# Side-chain changes in an antibody against a Rieske domain protein

The surface this antibody covers is made mostly of loops, with a few strand residues and a short stretch of helix. It mixes histidines and nonpolar side chains with polar and charged ones, and it belongs to a Rieske domain-containing protein from Pseudomonadota.

Target sequence: MTWKPIARVADVPSGTVKACRIENIPVALYNLDREFFATHDICTHAHACLSDGYLEDGKIECPLHQGLFDVRTGKALSGPVDVDLQTFAVRIEGDEVLVNVE

The binder is an antibody Fv, and it starts as: VH: QVQLQQSGPRLVRPSQTLSLTCAISGDSITSGYDLWSWIRQSPSRGLEWLGRTFYRFIWFDDYAVSVKSRITVNPDTSRNQFTLQLNSVTPEDTALYYCARTSVDRSEPRGAFDYWGQGTLVTVSS VL: QSALTQPASVSGSPGQSITISCTGTSSDGVDIDYVSWYQQHPDKAPKVLLYEATKRPSGVSSRFSGSKSGNTASLTISGLQAEDQADYHCSSILDGVYTVFGGGTKLTVL

Computed backbone of the complex, before any changes:
Amino acid sequence: MTWKPIARVADVPSGTVKACRIENIPVALYNLDREFFATHDICTHAHACLSDGYLEDGKIECPLHQGLFDVRTGKALSGPVDVDLQTFAVRIEGDEVLVNVE
Amino acid sequence: QVQLQQSGPRLVRPSQTLSLTCAISGDSITSGYDLWSWIRQSPSRGLEWLGRTFYRFIWFDDYAVSVKSRITVNPDTSRNQFTLQLNSVTPEDTALYYCARTSVDRSEPRGAFDYWGQGTLVTVSS
Amino acid sequence: QSALTQPASVSGSPGQSITISCTGTSSDGVDIDYVSWYQQHPDKAPKVLLYEATKRPSGVSSRFSGSKSGNTASLTISGLQAEDQADYHCSSILDGVYTVFGGGTKLTVL
């Protein structure tokens, strides 16, 4: 099980989403009131990054087709999306955010 | 430098399956940023996107409605390549076939086909 | 018939500017903000000129520029040169998922 640093805590203000990457894996990192969550950054249907979307109430809206995903679980919540996002485990160590992409 | 090298038969008989291969160098088919497409070109229909495959920890595909019942795009991670299979071809499938990459990486021309294979003219004829 | 409409042909003299249009509507599912433009010389694969309607990749001449207004993206070629004679294609995203190409525009340099 390999944990990799992906961001500093200070770089992701509460209520925001940040585009990150681990090697060739695009990761969206969300700060929900000091709880961190991570999903794949690319919408399951298109050429859109979820980190470019709108985050509200623990849901991320794809900027291309306004489909919604639950950022905690990756679940597709509303059409047109119907395939869940891959999620990644997140851990905080000191001032660093770590993600397990295994 | 990303390069896409195509291979496959140039003559296919009607009702058979058209199969083409696109080998990738300078990039990984399992890149989470990249999508791998087949596009064809004919005088009557111009450029026509057929479908794509891409990796998001599982494999996804999207196919054009016009060919969805006949097309499969398959990745081969061990050889870093992907294939087109188009079943039940007719002479209307005669075209110049390209493989091409799209990237959503912010450092790339996002959403555009920025690398293309050399093209394979496939003739469907008895 | 494609959801993206281009003129079949345009022409211009060396040194002039020309504009090629690519029109699609959001009611047809086309996102004009994601239009890409390609140049294709005979017997060659297309080469990207513009992406996201107005952005130019590294290595593409500044003589090529893009704009958008309403339901139309436009490619403008300034200082027209003989080597600009080619086919020009636009593409975009249809229904948030699919890729669609315009019918293509043949540019003749007089």
């Amino acid at each position: 099980m390999t944990w990799k640093p992906i961001a500093r805590v200070a770089d992701v203000p509460s209520g925001t989403v940040k585009a990150c990457r681990i090697e060739n894996i695009p990761v969206a990192l969300y700060n929900l009131d000091r709880e961190f969550f991570a999903t794949h950054d690319i919408c399951t249907h298109a050429h859109a990054c979820l980190s470019d979307g709108y985050l509200e109430d623990g849901k991320i809206e794809c900027p291309l087709h306004q489909g919604l995903f639950d950022v905690r679980t990756g679940k597709a919540l509303s059409g047109p999306v119907d395939v869940d996002l891959q999620t990644f485990a997140v851990r905080i160590e000191g001032d660093e955010v770590l993600v397990n992409v295994e | 430098q990303v390069q896409l090298q195509q291979s496959g038969p140039r003559l296919v008989r009607p009702s058979q399956t058209l199969s083409l291969t696109c080998a990738i160098s300078g990039d990984s088919i399992t890149s989470g940023y990249d999508l791998w497409s087949w596009i064809r070109q004919s005088p009557s229909r111009g450029l026509e996107w057929l479908g794509r495959t891409f990796y998001r920890f599982i494999w996804f595909d999207d196919y054009a409605v016009s060919v969805k019942s006949r097309i499969t795009v398959n990745p081969d991670t061990s050889r870093n390549q992907f294939t087109l299979q188009l079943n039940s071809v007719t002479p209307e499938d005669t075209a110049l076939y390209y493989c091409a990459r799209t990237s959503v990486d912010r450092s790339e021309p996002r959403g555009a086909f920025d690398y293309w294979g050399q093209g394979t003219l496939v003739t469907v004829s008895s | 018939q494609s959801a993206l409409t281009q003129p079949a042909s345009v022409s211009g003299s060396p040194g002039q500017s020309i504009t090629i249009s690519c029109t699609g509507t959001s009611s047809d599912g086309v996102d004009i903000d994601y239009v890409s433009w390609y140049q294709q010389h005979p017997d060659k694969a297309p080469k990207v000129l513009l992406y996201e309607a107005t952005k130019r990749p590294s290595g593409v001449s500044s003589r090529f520029s893009g704009s958008k207004s309403g339901n139309t993206a436009s490619l403008t070629i300034s200082g027209l040169q003989a080597e600009d004679q080619a086919d020009y294609h636009c593409s975009s995203i249809l229904d948030g998922v699919y890729t669609v190409f315009g019918g293509g525009t043949k540019l003749t340099v007089l």

Numbering is sequential along each chain and follows no antibody scheme. Each round makes one change to the parent, meaning the best design so far. All structures, and the direction in which each change moves binding, are computed predictions that no measurement has confirmed.

## Round 1: heavy Gly111 to Ser

Q: What happens when heavy Gly111, in CDR-H3, becomes Ser?

A: The variant comes out behind in the prediction, so Gly stays. Neither design can be placed reliably on the target, which leaves no contacts to explain why.

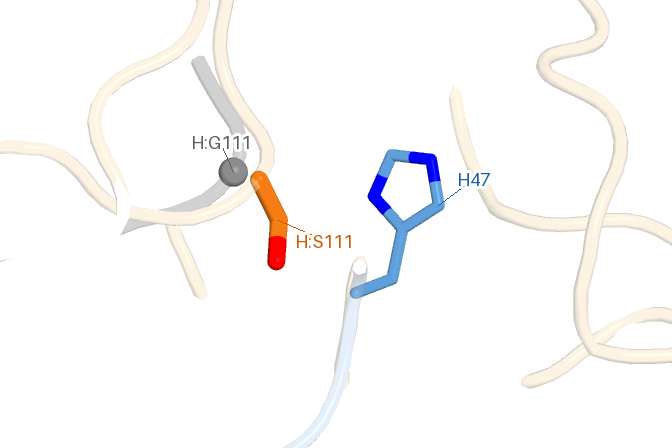
Heavy Gly111 to Ser near target His47, with the old residue in gray, the new in orange and the target in blue. Throughout, dashed lines are the polar contacts of just the one model drawn; some don't hold up in repeat predictions, and the text doesn't count them.

## Round 2: heavy Arg56 to Val

Q: How does the design fare with Val in place of heavy Arg56, in CDR-H2?

A: It comes out far ahead in the prediction and becomes the parent. The binder, previously without a dependable position, now settles with heavy Val56 against target His40 and Ile42. A compact nonpolar group probably suits this patch better than a long, charged one.

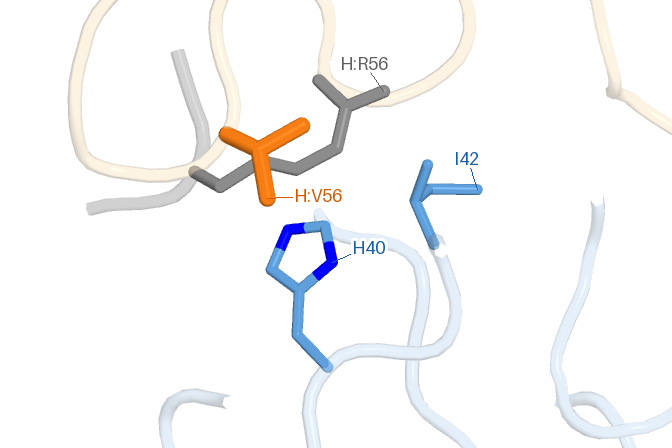
Heavy Arg56 to Val, with target His40 and Ile42.

## Round 3: heavy Phe57 to Asn

Q: Next door, what does changing heavy Phe57 to Asn do?

A: The prediction is about level, and Phe is kept. Both side chains rest against target Gln86, so that contact apparently needs no aromatic ring. Target His47 gains heavy Phe54 as a partner and loses light Ile93.

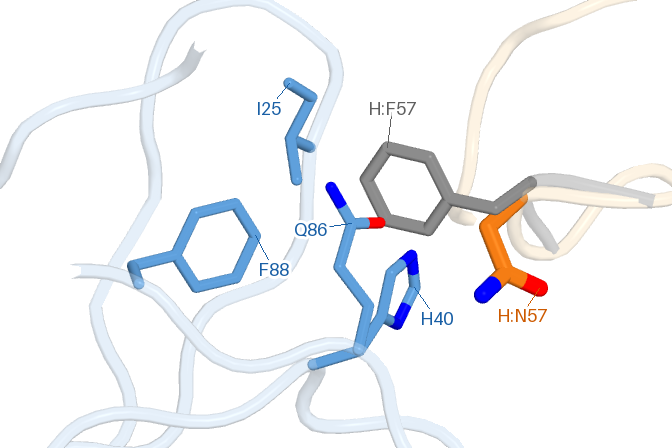
Heavy Phe57 to Asn, with target Ile25, His40, Gln86 and Phe88.

## Round 4: heavy Tyr33 to Arg

Q: In CDR-H1, what follows from changing heavy Tyr33 to Arg?

A: This is predicted to be severely damaging, and the parent stands. Tyr lies against target Arg21, Asn24 and Pro26, whereas with Arg the binder's placement becomes uncertain. Losing the ring and bringing a positive charge near target Arg21 may both contribute.

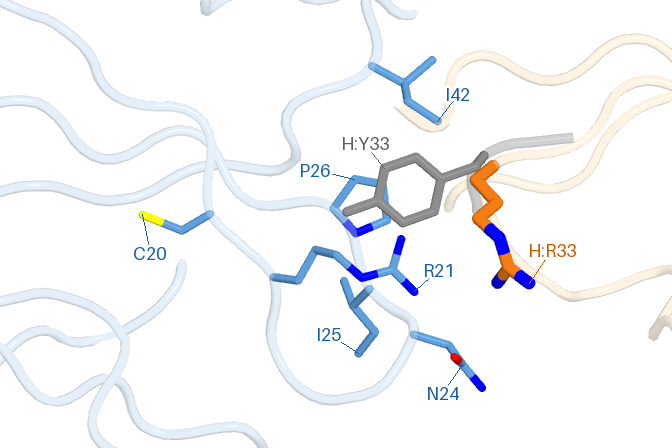
Heavy Tyr33 to Arg, with target residues including Arg21, Asn24 and Pro26.

## Round 5: heavy Tyr33 to Phe

Q: What if heavy Tyr33 becomes Phe?

A: Phe comes out ahead in the prediction and is carried forward. It keeps the contacts with target Arg21, Asn24 and Pro26 and adds Ile25. Elsewhere, heavy Phe57 reaches target Val83, while light Ile93 leaves target His47. The ring seems to be the useful part, and it may fit more snugly without the hydroxyl.

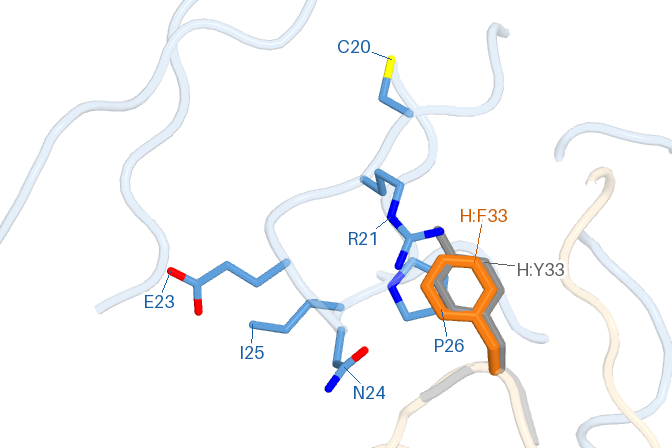
Heavy Tyr33 to Phe, with target residues including Arg21, Asn24, Ile25 and Pro26.

## Round 6: heavy Ser31 to Asn

Q: How does Asn compare with Ser at heavy position 31, also in CDR-H1?

A: The change is predicted to be advantageous and joins the parent. Ser simply rests against target Asn24, while Asn also forms a hydrogen bond to it. The longer amide side chain plausibly reaches a partner that the short hydroxyl cannot.

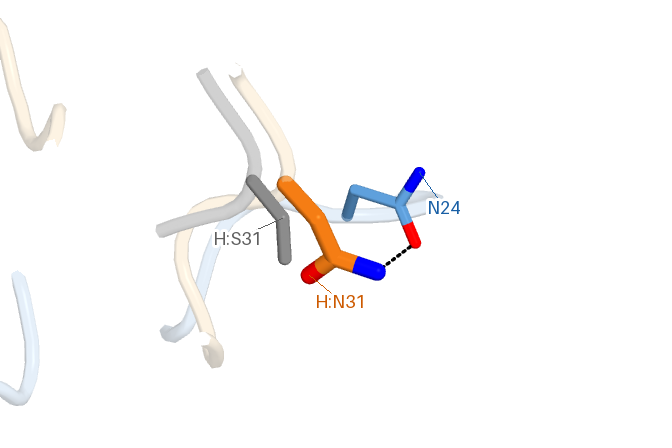
Heavy Ser31 to Asn, with target Asn24.

## Round 7: heavy Phe33 to Asn

Q: What is the effect of changing heavy Phe33 to Asn?

A: The variant falls far behind in the prediction, so Phe remains. The ring's packing against target Arg21, Asn24, Ile25 and Pro26 gives way to a complex with no trustworthy arrangement. Since neutral Asn and charged Arg both fare badly here, loss of the ring is the likeliest shared cause.

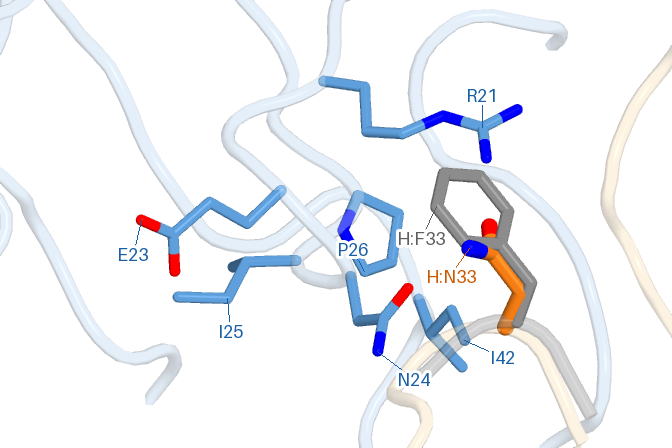
Heavy Phe33 to Asn, with target residues including Arg21, Asn24, Ile25 and Pro26.

## Round 8: heavy Phe54 to Tyr

Q: What comes of adding a hydroxyl in CDR-H2, changing heavy Phe54 to Tyr?

A: It is predicted to be tolerated, with no clear gain, and is not kept. Phe has no consistent target contact in this parent, while Tyr meets target His47. An added contact need not improve a design.

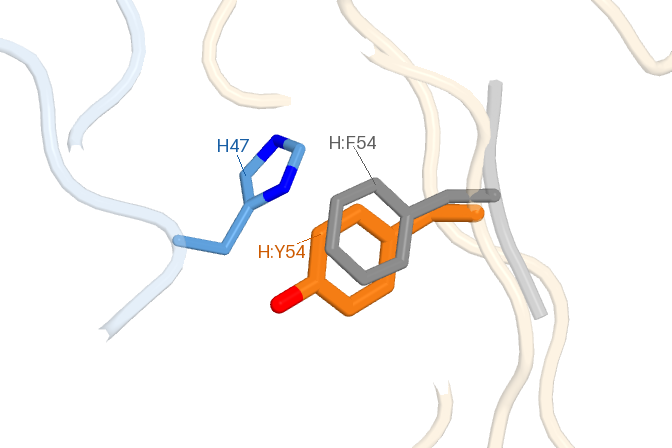
Heavy Phe54 to Tyr, with target His47.

## Round 9: heavy Phe54 to Ile

Q: And if heavy Phe54 becomes the branched, aliphatic Ile?

A: The two come out about even in the prediction, and Phe stays. Ile also picks up target His47, and heavy Phe57 gains target His40. This position appears to accept several bulky shapes.

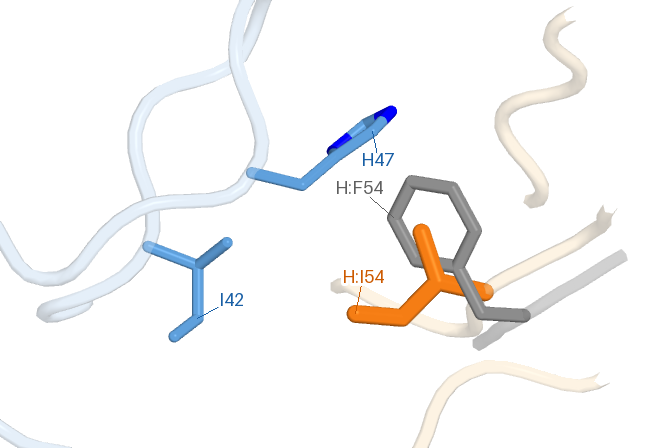
Heavy Phe54 to Ile, with target Ile42 and His47.

## Round 10: heavy Phe60 to Ile

Q: Further along CDR-H2, how does heavy Phe60 to Ile turn out?

A: The prediction puts it ahead, making it the new parent. Either residue only grazes target Thr44, so the benefit is probably indirect. Heavy Arg52 gains a hydrogen bond to the backbone of target His45, heavy Phe54 meets target Ile42, and heavy Phe57 meets target His40. Meanwhile, heavy Arg106 loses target Ala19 and light Ile93 loses target Leu64. The smaller nonpolar side chain may let CDR-H2 sit more closely.

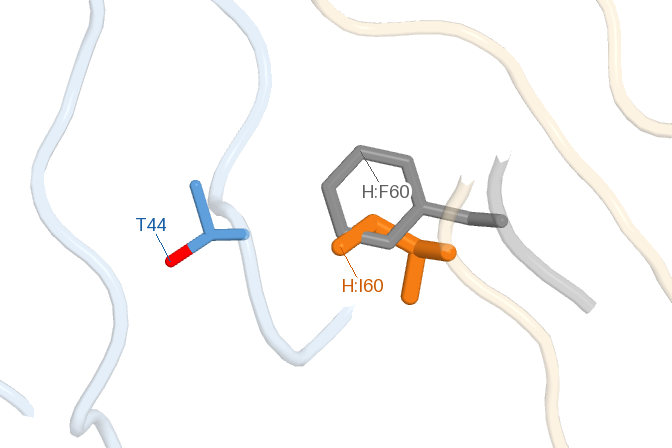
Heavy Phe60 to Ile, with target Thr44.

## Round 11: heavy Thr30 to Asp

Q: What does a negative charge do in CDR-H1, with heavy Thr30 to Asp?

A: The predicted effect is neutral, and Thr is retained. Neither residue holds a steady contact with the target. New contacts elsewhere bring no evident gain: a backbone hydrogen bond between heavy Phe33 and target His47, and packing of heavy Val56 and Ile58 against target Thr44 and Val83, respectively.

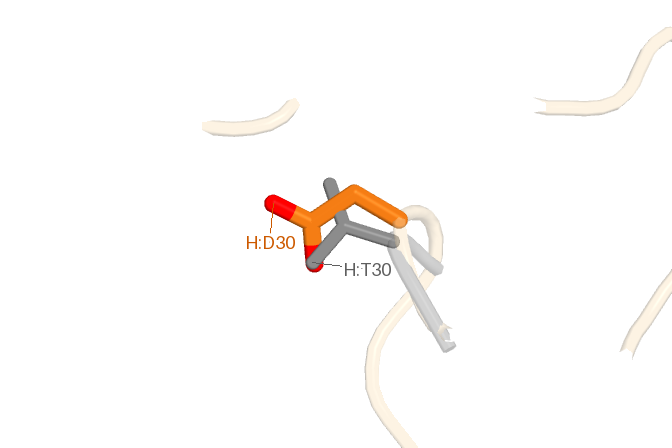
Heavy Thr30 to Asp, with no target residue near enough to draw.

## Round 12: heavy Val104 to Ser

Q: In CDR-H3, what happens when heavy Val104 becomes Ser?

A: The change is predicted to be damaging and is dropped. Val sits against target His47 and Cys49, while Ser merely brushes these and Ile42. The bond from heavy Arg52 to target His45 disappears, as does the contact of heavy Phe54 with target Ile42. Ser is probably too small and polar to fill this spot.

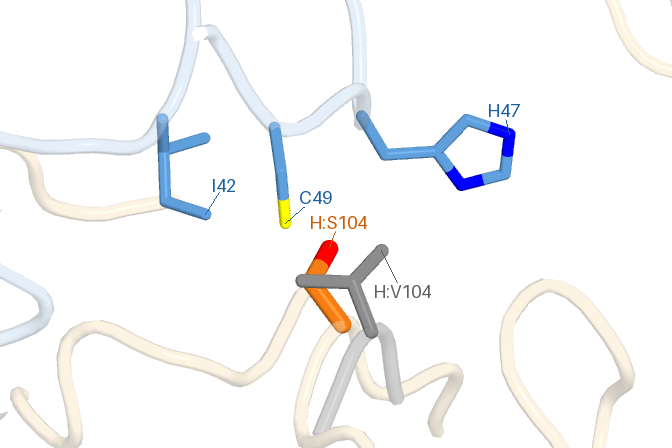
Heavy Val104 to Ser, with target Ile42, His47 and Cys49.

## Round 13: heavy Tyr55 to Phe

Q: What results from removing a hydroxyl in CDR-H2, with heavy Tyr55 to Phe?

A: Variant and parent roughly tie in the prediction, so Tyr stays. Both rings only skim target His40, which suggests the hydroxyl has little role there. A backbone hydrogen bond again appears between heavy Phe33 and target His47 without clear benefit.

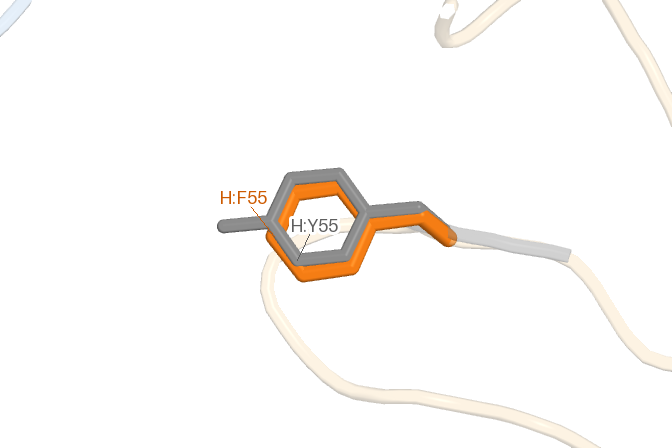
Heavy Tyr55 to Phe, with no target residue close enough to be shown.

## Round 14: light Val97 to Ile

Q: In CDR-L3, how does light Val97 to Ile fare?

A: Ile is predicted to be tolerated but no better, and the parent is unchanged. Both residues lean on target His45, so the extra carbon seems to add little.

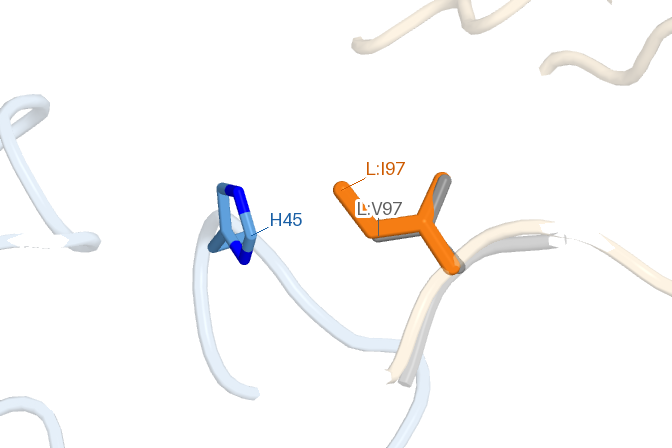
Light Val97 to Ile, with target His45.

## Round 15: heavy Ile60 to Lys

Q: What if heavy Ile60, in CDR-H2, becomes Lys?

A: Lys comes out behind in the prediction, and Ile is kept. Where Ile hardly reaches target Thr44, Lys forms a hydrogen bond to its backbone. However, heavy Arg52 loses its bond to target His45, and heavy Phe54 leaves target Ile42. The long, charged side chain may disturb the loop by more than its new bond repays.

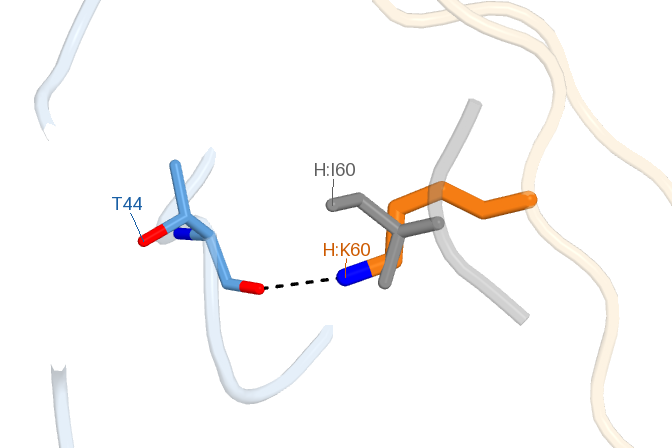
Heavy Ile60 to Lys, with target Thr44.

## Heavy Ser31 to Asn, Tyr33 to Phe, Arg56 to Val and Phe60 to Ile together

The best design of the series carries these four changes. It comes out far ahead of the start in the prediction, with a confidently modelled interface.

Its sequence is: VH: QVQLQQSGPRLVRPSQTLSLTCAISGDSITNGFDLWSWIRQSPSRGLEWLGRTFYVFIWIDDYAVSVKSRITVNPDTSRNQFTLQLNSVTPEDTALYYCARTSVDRSEPRGAFDYWGQGTLVTVSS VL: QSALTQPASVSGSPGQSITISCTGTSSDGVDIDYVSWYQQHPDKAPKVLLYEATKRPSGVSSRFSGSKSGNTASLTISGLQAEDQADYHCSSILDGVYTVFGGGTKLTVL

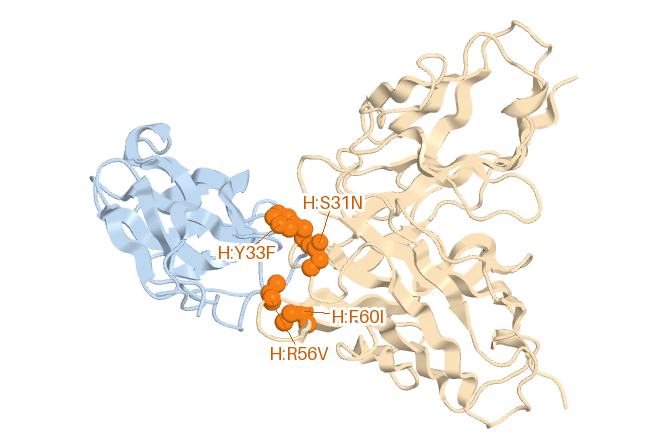
The whole final complex, with the target in pale blue, the binder in pale orange and side chains that differ from the start as orange spheres.

## What this target wants from a binder

The predictions favor nonpolar packing at three heavy positions: Phe33 against target Arg21, Asn24 and Pro26; compact Val56 against target His40 and Ile42; and Val104 against target His47 and Cys49. They also favor heavy Asn31, whose amide bonds to target Asn24, and a medium-sized aliphatic residue at heavy 60, which accompanies the bond from heavy Arg52 to target His45.

In the final model, salt bridges join heavy Asp105 to target Arg21, and heavy Arg106 and Arg110 to target Asp52, though no round tests them. Heavy positions 30, 54, 55 and 57 and light position 97 tolerate the alternatives tried.

The predictions weigh most strongly against Arg or Asn at heavy 33 and Arg at heavy 56. They also disfavor Lys at heavy 60 and Ser at heavy 104, as well as Ser at heavy 111, which is tried only in the starting design.